# A nanobody against a Streptomyces RelE/ParE family toxin

Target, a type II toxin-antitoxin system RelE/ParE family toxin from Streptomyces: MTGWEFEYDGHALASWSALPAEQRLHLDGIAARLVAAAEVKYPDDPEYGDPGVSALLQVAETPWVVSYQLHRPRRRVYIVQILGPSA

Starting binder, a 118-residue nanobody (VHH): QVQLVESGGGLVQAGGSLRLSCAASGSTSSIIGYGWYRQAPGKQRDFLAVITSRGRTFYADSVKGRFTISRDNAKNTAYLQMNSLKVEDTAVYYCAAFTLENLDYGYWGQGTQVTVSS

Computed backbone of the complex, before any changes:
């Protein structure tokens, strides 16, 4: 049984991979903090009958807005969209 | 409120080691994790490492294998052990503490200077 981790999902992975190293580091820092929060909030598996997958959530830390979902059975924070500086 | 005080910075020759400390005070029971960041002049503040309440660690690739984050919950203190230091590691190093209420903003110390000379 592994602990909570984060993953960049399809489109977000492509976006993240295209960024300069410093920006990728910033996003990884945000994602690690989301893992830290998930560990505290969901120490146990979901109850029987509960799929344990959250609605789409967002966190903003200038210049980024990060959209993510929590998947409790897999213990994953899935980063599904990354929005950076744009007009 | 949480206050953070970094210590252990200074001047060190390339190849050397330093251990930074981050002592937390105030409402420390709400802390869910600690992070270390650094900022060189003219650059953005860079993520280095995070440690969670369960001891899970995450590192930037540039420091993986050289730096180790740890924590002592009894002392409400986080540490950054820095080995094999390079001139490029010269920066002000910041500790952060995160709570569920302040995940986006965190609590930050005032920073400690690390200078690596060749």
């Amino acid at each position: 049984m592994t602990g909570w981790e984060f993953e960049y999902d399809g489109h977000a992975l492509a976006s993240w991979s295209a960024l300069p190293a410093e920006q990728r580091l910033h996003l990884d820092g945000i994602a690690a903090r989301l893992v830290a929060a998930a560990e505290v909030k969901y120490p146990d598996d979901p109850e029987y009958g509960d799929p344990g997958v959250s609605a789409l959530l967002q966190v903003a830390e200038t210049p980024w807005v990060v959209s993510y979902q929590l998947h409790r059975p897999r213990r994953r924070v899935y980063i599904v969209q990354i929005l950076g500086p744009s007009a | 409120q949480v206050q953070l005080v970094e210590s252990g910075g200074g001047l060190v020759q390339a190849g050397g080691s330093l251990r930074l400390s981050c002592a937390a005070s105030g409402s420390t029971s709400s802390i869910i994790g600690y992070g270390w960041y650094r900022q060189a002049p003219g650059k953005q503040r860079d993520f280095l490492a995070v440690i969670t309440s369960r001891g899970r660690t995450f590192y930037a690739d540039s420091v993986k294998g050289r730096f180790t984050i740890s924590r002592d919950n009894a002392k409400n203190t986080a540490y950054l052990q820095m080995n094999s230091l390079k001139v490029e590691d010269t920066a002000v190093y910041y500790c952060a503490a995160f709570t569920l209420e302040n995940l986006d903003y965190g609590y930050w110390g005032q920073g400690t200077q690390v200078t690596v000379s060749s």

Residues are numbered sequentially along each chain, not by an antibody scheme. All structures here are computed, and every verdict on binding rests on a prediction rather than a measurement.

The site centres on the target's helical stretch from Glu22 to Lys41, flanked by strands carrying Glu5, Phe6 and Val59 to Glu61. The binder's CDR1 meets this stretch through Ile32. CDR2 spans the target's Ala32 to Glu39 and reaches across to Glu5 and Phe6, while CDR3 lies against the target's Arg33 and Ala37. Framework residues Tyr37 and Phe47 also touch the helix.

Each trial edits the best design so far and is judged against it.

## The CDR loops along the helix

Trial 1. Is the binder with Arg54Leu in CDR2 and Tyr105Lys in CDR3 predicted to be weaker or stronger?

Result: Stronger, and both edits carry forward. Like the arginine, Leu54 rests against the target's Glu39, and its backbone now forms a hydrogen bond there. Neither residue at 105 touches the target steadily. The new bond may help, but the two edits cannot be separated.

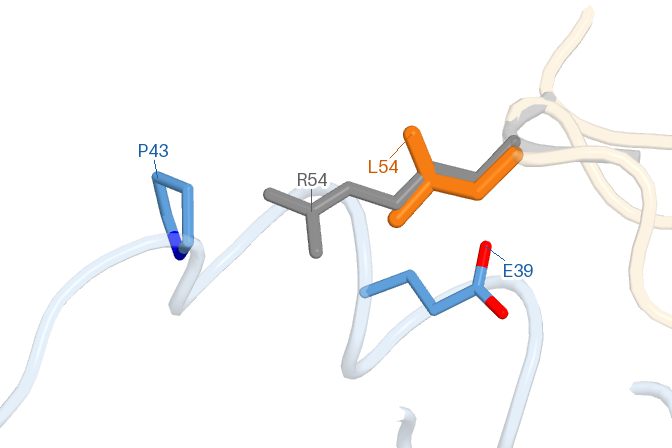
Arg54Leu beside target Glu39 and Pro43, with the old side chain gray, the new one orange and the target's residues blue. Each close-up shows one of several predicted models, with close polar atoms joined by dashes; the text follows the consensus of the predictions, so the two can differ.

Trial 2. Is the Phe58Tyr, Leu100Tyr variant expected to bind more tightly than the best design so far?

Result: No, far less tightly. Phe58 in CDR2 normally sits against the target's Phe6, Ala32 and Val35, and Leu100 in CDR3 against Ala37 and Lys41. The variant cannot be placed reliably, so its contacts are unknown. Added bulk and polar hydroxyls may suit these largely nonpolar contacts poorly.

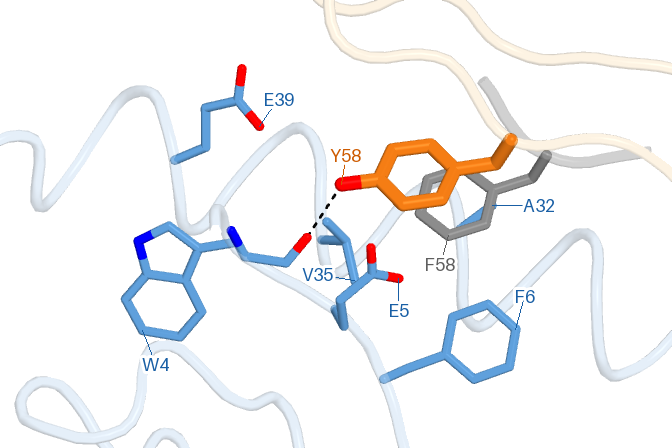
Phe58Tyr with target Phe6, Ala32 and Val35.

Trial 3. Would Ile32Tyr with Phe98Tyr be worth making?

Result: Probably not; binding is predicted to fall sharply. The binder's Ile32 covers the target's Ala36, Ala37 and Val40, and Phe98 in CDR3 leans on Arg33. No dependable structure emerges with the tyrosines. Alanines let a partner approach closely, so a ring at 32 may crowd the helix, though either edit could be responsible.

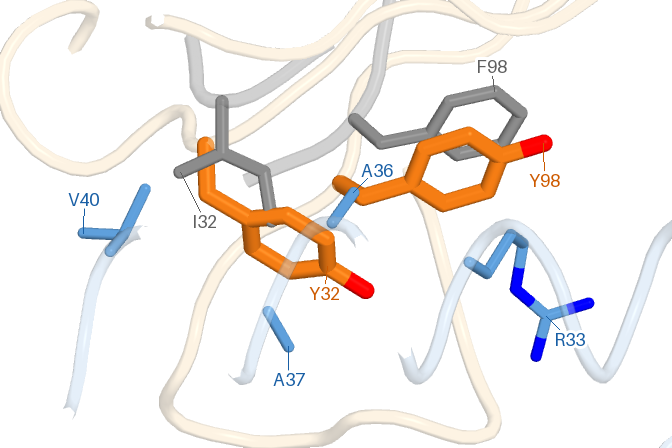
Ile32Tyr and Phe98Tyr with target Arg33, Ala36, Ala37 and Val40.

Trial 4. Do Val50Pro and Arg56Thr, both in CDR2, favour predicted binding or disfavour it?

Result: They strongly disfavour it. Val50 touches the target's Ala32, while Arg56 lies along Gly3 and Glu5, hydrogen-bonds to the Trp4 backbone and forms a salt bridge with Glu5. The variant's position is uncertain. Threonine cannot make a salt bridge, and proline, lacking a backbone NH, may distort the binder's strand.

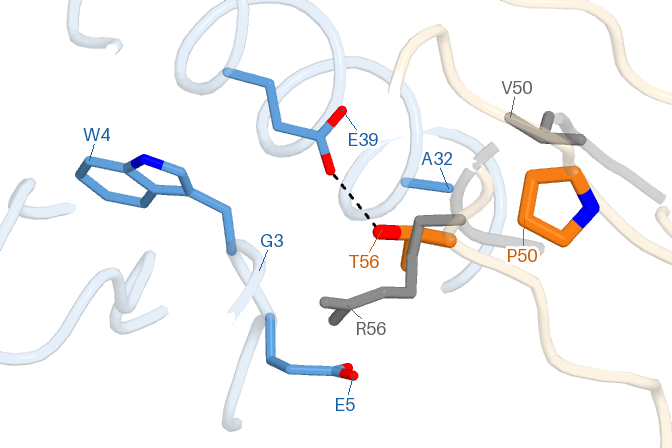
Arg56Thr and Val50Pro with target Gly3, Trp4, Glu5 and Ala32.

Trial 5. Assume Leu54Arg and Asp104Ser are introduced. Is binding predicted to drop?

Result: No, it is predicted to rise greatly, and both edits are kept. The restored Arg54 makes the same contacts with the target's Glu39 as leucine does. In CDR3, Asp104 only grazes the target's Arg33, Ala60 and Glu61, whereas Ser104 hydrogen-bonds to Arg33 through its backbone. Removing a negative charge near Glu61 plausibly helps, as might restoring a positive one near Glu39.

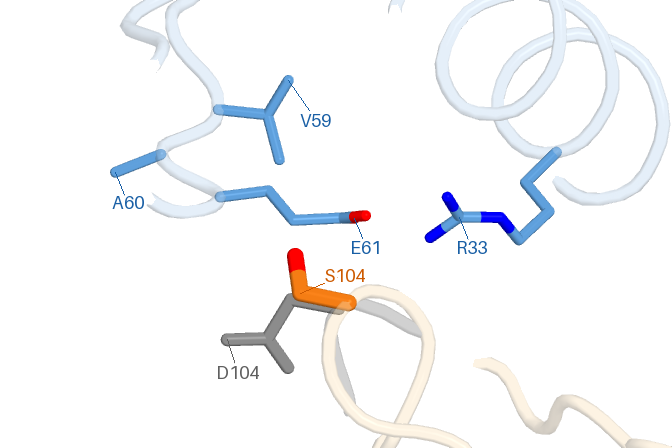
Asp104Ser with target Arg33, Val59, Ala60 and Glu61.

Trial 6. Is there any predicted benefit from Val50Leu with Arg54Phe?

Result: Yes, a benefit, and this becomes the best design so far. Leu50 touches the target's Ala32, as valine does. Phe54 gives up the backbone hydrogen bond to the target's Glu39 but spreads across Thr2, Glu39 and Val40. The binder's Asp46 also no longer sits close to the like-charged target Glu22. Broader nonpolar contact may explain the gain, but neither edit is tested alone.

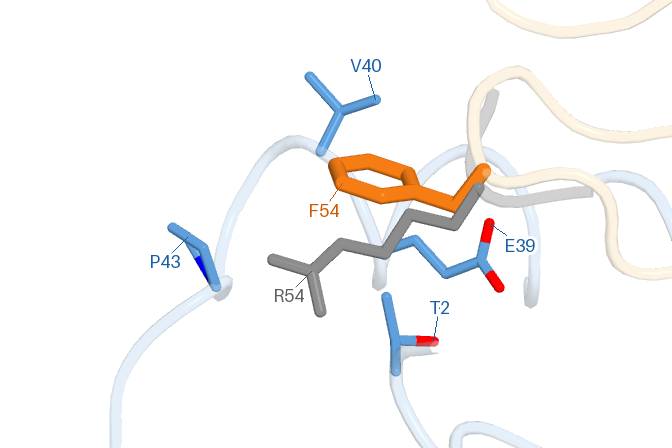
Arg54Phe with target Thr2, Glu39 and Val40.

## Around the target's Arg33 and Ala32

Trial 7. Weaker or stronger in prediction: the binder with Phe98Leu and Leu103Val in CDR3?

Result: Weaker. Leu98 still meets the target's Arg33. Val103 keeps leucine's contact and backbone hydrogen bond with Arg33 but falls short of Ala37. In the framework, Tyr37 gains a hydrogen bond to Arg33, but Phe47 leaves the target's Asp28 and Asp46 returns near Glu22. The smaller side chains probably cover the helix less fully.

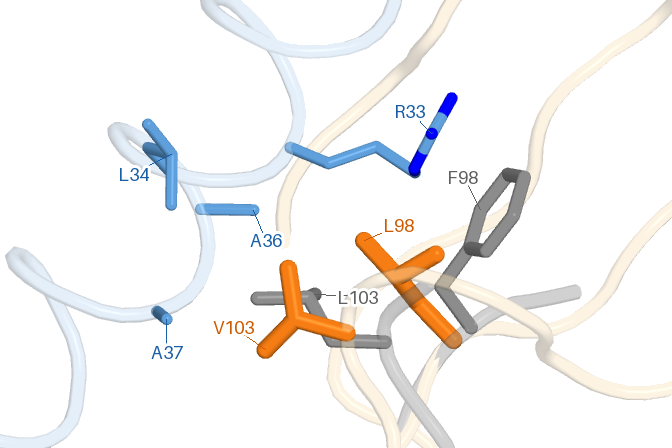
Leu103Val and Phe98Leu with target Arg33 and Ala37.

Trial 8. Should the Leu50Ile, Ser104Phe variant bind more tightly, going by the prediction?

Result: No, less tightly. Ile50 adds the target's Arg33 to its Ala32 contact, and Phe104 keeps the backbone hydrogen bond while reaching Leu34 and Val59. However, the binder's Phe54 loses the target's Thr2 and Val40, and Asp46 loses Leu25. New contacts in one place may come at the price of fit elsewhere.

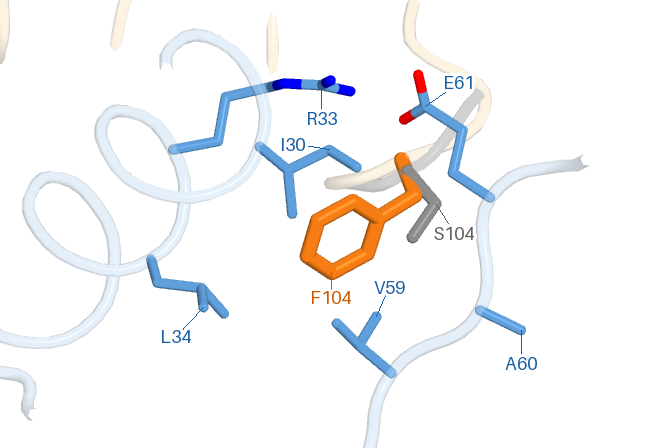
Ser104Phe with target Arg33, Leu34 and Val59.

## CDR2 and the target's Phe6 patch

Trial 9. Is it worth pairing Leu50Val with Phe58Tyr?

Result: Probably not; a large loss of binding is predicted. Val50 still touches the target's Ala32. Tyr58 keeps Phe6 and Ala32 but loses Val35, and Phe54 slips off Thr2 and Val40. New contacts from Arg56 to the target's Trp4 backbone and from Leu103 to Leu34 do not compensate. Earlier best designs carry Val50, which makes the tyrosine the likelier cause.

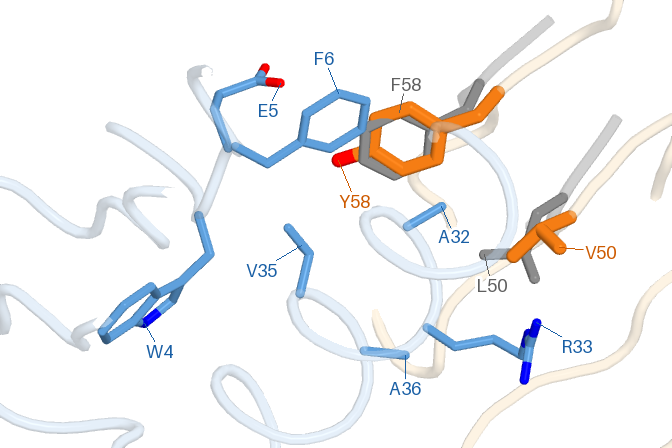
Phe58Tyr and Leu50Val with target Phe6, Ala32 and Val35.

Trial 10. Does Leu50Tyr with Phe58Leu favour or disfavour modelled binding?

Result: It disfavours it heavily. Both original side chains meet the target's Ala32, and Phe58 also covers Phe6 and Val35. Moving the aromatic ring from 58 to 50 yields no trustworthy arrangement. Tyrosine may be too large against Ala32, and leucine may not replace a flat ring beside Phe6.

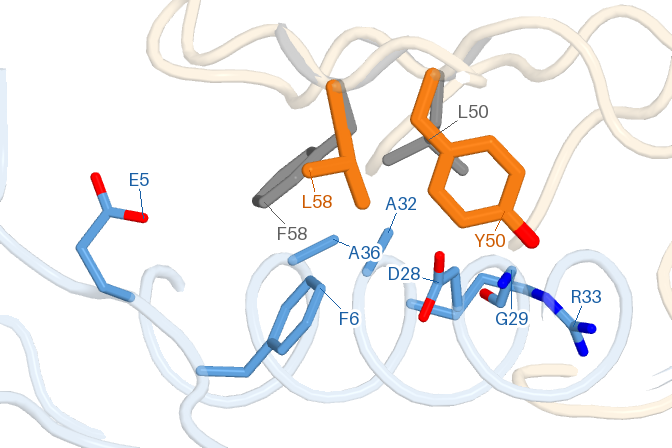
Phe58Leu and Leu50Tyr, laid onto the earlier design's pose, with target Phe6, Ala32 and Arg33.

Trial 11. Suppose the binder carries Phe58Tyr and Leu100Phe. Is binding predicted to drop?

Result: Yes, steeply. Tyr58 keeps the target's Phe6, Ala32 and Val35 and adds a hydrogen bond to the Trp4 backbone. Phe100 meets Ala37 and Lys41, as leucine does. The edited residues' contacts therefore do not explain the loss. Elsewhere, Phe54 again leaves the target's Thr2 and Val40 and Asp46 nears Glu22, suggesting that the binder sits a little differently.

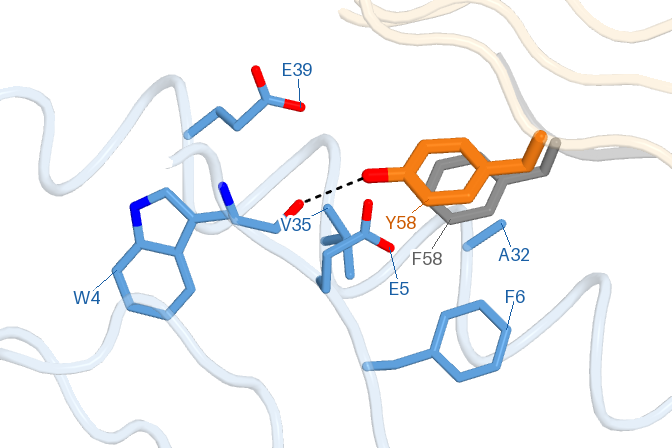
Phe58Tyr with target Trp4, Phe6, Ala32 and Val35.

Trial 12. Is any binding benefit expected from Phe58His with Phe98Tyr?

Result: None; the pair is a major predicted liability. Tyr98 stays against the target's Arg33. The smaller, more polar His58 holds Phe6 and Ala32 but misses Val35. The binder's Arg56 picks up the target's Gly3 and Trp4, while Phe54 loses Thr2 and Val40. Every replacement of Phe58 has accompanied a large loss, suggesting that this patch prefers a wholly nonpolar ring, although a second edit is always present.

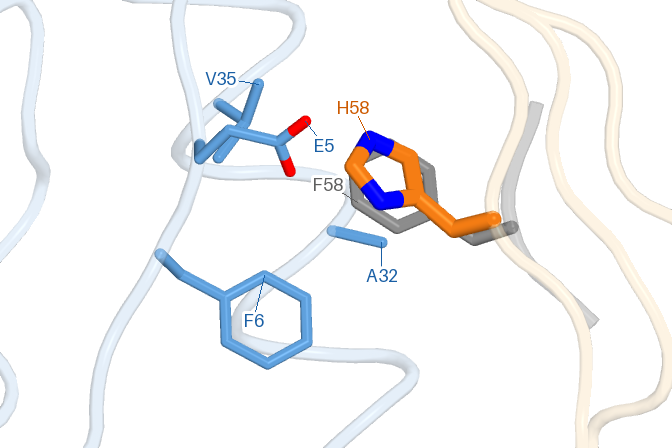
Phe58His with target Phe6, Ala32 and Val35.

## The edges, near the target's Glu5 and Val59

Trial 13. With Arg56Lys and Ser104Asn, is predicted binding weaker or stronger?

Result: Neither, so the best design so far stands. Lys56 preserves the salt bridge to the target's Glu5 and also touches Met1. Asn104 keeps the backbone hydrogen bond to the target's Arg33 and adds one to the Ala60 backbone. Either positive side chain seems adequate at 56, and the extra bond brings no evident gain.

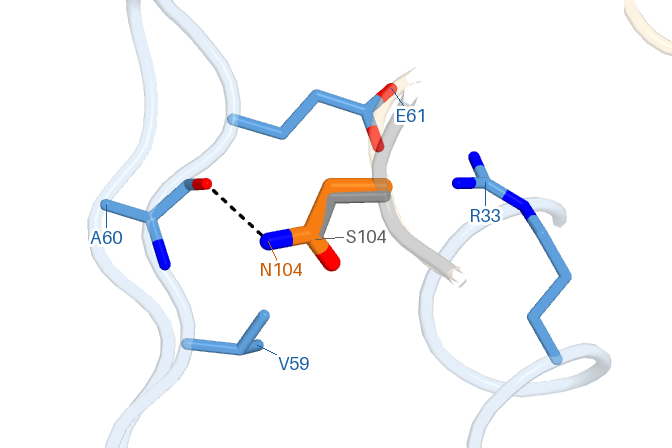
Ser104Asn with target Arg33 and Ala60.

Trial 14. Is the Phe54Arg, Ser104Pro variant modelled to bind more tightly?

Result: No, about as tightly, and it is not adopted. Arg54 trades the target's Thr2 and Val40 for a backbone hydrogen bond to Glu39. Pro104 retains the backbone bond to Arg33 and touches Val59. The binder's Leu103 loses Ala37 and its own bond to Arg33, while Tyr37 gains one. These changes may cancel, and they show that Phe54's wider reach is not indispensable.

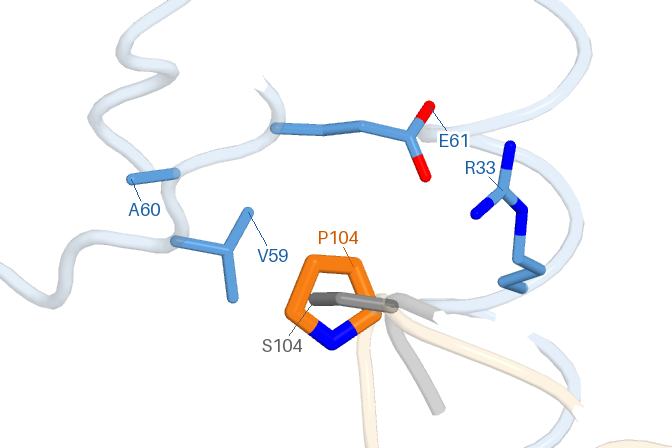
Ser104Pro with target Arg33 and Val59.

Trial 15. How about Arg56Lys with Ser104Lys: is that worthwhile?

Result: Not for binding; little change is expected, and neither edit is kept. Lys56 again pairs with the target's Glu5. Lys104 keeps the backbone bond to Arg33, lies along Val59 and Glu61, and hydrogen-bonds to the Ala60 backbone. It forms no salt bridge with Glu61. Position 104 seems tolerant, perhaps because its bond to Arg33 needs no particular side chain.

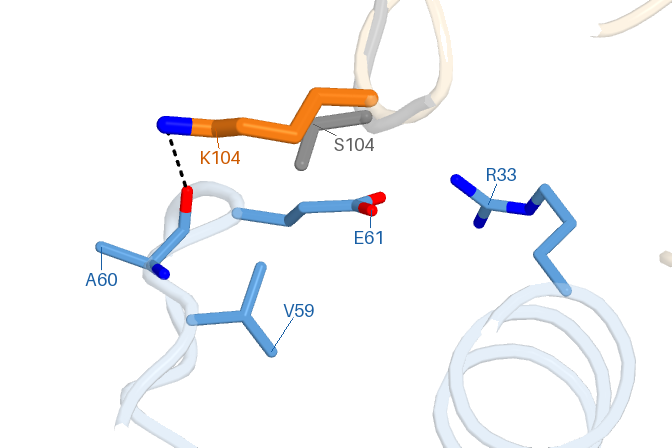
Ser104Lys with target Arg33, Val59, Ala60 and Glu61.

## Beside the target's Ala36 and Ala37

Trial 16. Do Phe98Leu and Leu103Lys work for or against predicted binding?

Result: Strongly against. Phe98 and Leu103 normally both lie against the target's Arg33, with Leu103 also reaching Ala37. The variant has no reliable placement. The same Leu98 costs less when paired with Val103, which points to the lysine. Its positive charge may be unwelcome beside Arg33.

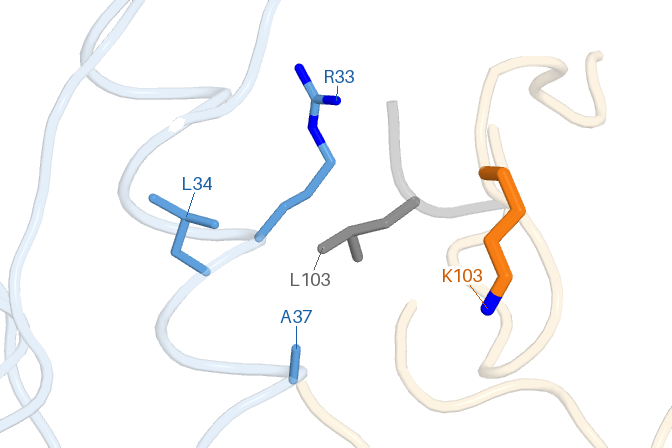
Leu103Lys, laid onto the earlier design's pose, with target Arg33, Leu34 and Ala37.

Trial 17. If Thr52His in CDR2 and Leu100Met in CDR3 are introduced, is binding predicted to drop?

Result: Yes, by a wide margin. Thr52 touches the target's Ala36 and Glu39 and hydrogen-bonds to Glu39; His52 keeps only Ala36. Met100 retains Ala37 and Lys41 and adds Val40. Meanwhile, Phe54 loses the target's Thr2 and Phe58 loses Val35. The lost hydrogen bond and a bulky ring displacing CDR2 offer a plausible explanation, though methionine may contribute.

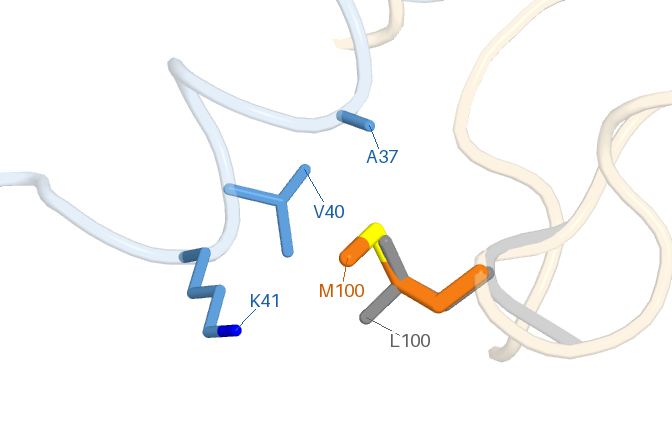
Leu100Met with target Ala37, Val40 and Lys41.

## What this target wants from a binder

The best design overall comes from trial 6. It differs from the start by Val50Leu, Arg54Phe, Asp104Ser and Tyr105Lys, has a confidently modelled interface, and is predicted to bind far better.

Its sequence: QVQLVESGGGLVQAGGSLRLSCAASGSTSSIIGYGWYRQAPGKQRDFLALITSFGRTFYADSVKGRFTISRDNAKNTAYLQMNSLKVEDTAVYYCAAFTLENLSKGYWGQGTQVTVSS

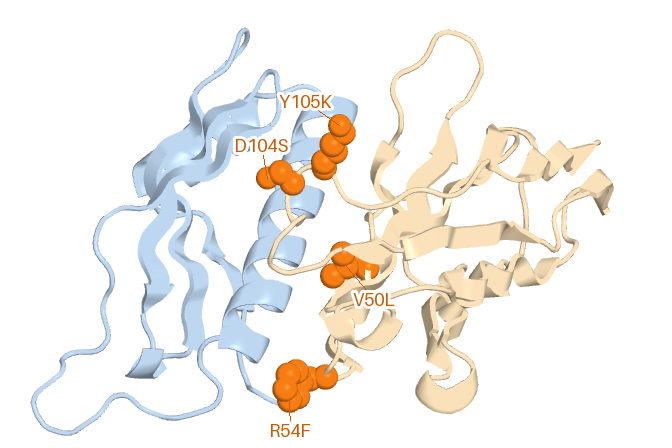
The whole final complex, target pale blue and binder pale orange, with side chains that differ from the start as orange spheres.

Because the edits come in pairs, preferences at single positions remain inferences. The predictions favour nonpolar cover of the target's helix: binder Ile32 over Ala36, Ala37 and Val40, Leu50 at Ala32, Leu100 at Ala37, and Phe98 and Leu103 along Arg33. They most consistently favour keeping Phe58 against the target's Phe6, Ala32 and Val35.

Among polar contacts, they favour a small hydrogen-bonding threonine at binder position 52 for the target's Glu39, arginine or lysine at 56 for Glu5, and backbone hydrogen bonds from CDR3 to Arg33. There is more freedom at 54, where phenylalanine and arginine both appear in high-ranking designs, and at 104, where serine, asparagine, proline and lysine do.

The predictions argue against replacing Phe58, adding aromatic bulk at 32, 50, 52 or 100, putting proline at 50, or placing a positive charge at 103 or a negative one at 104. An added contact is favoured only if the rest of the interface keeps its fit, and even then it may bring no predicted gain.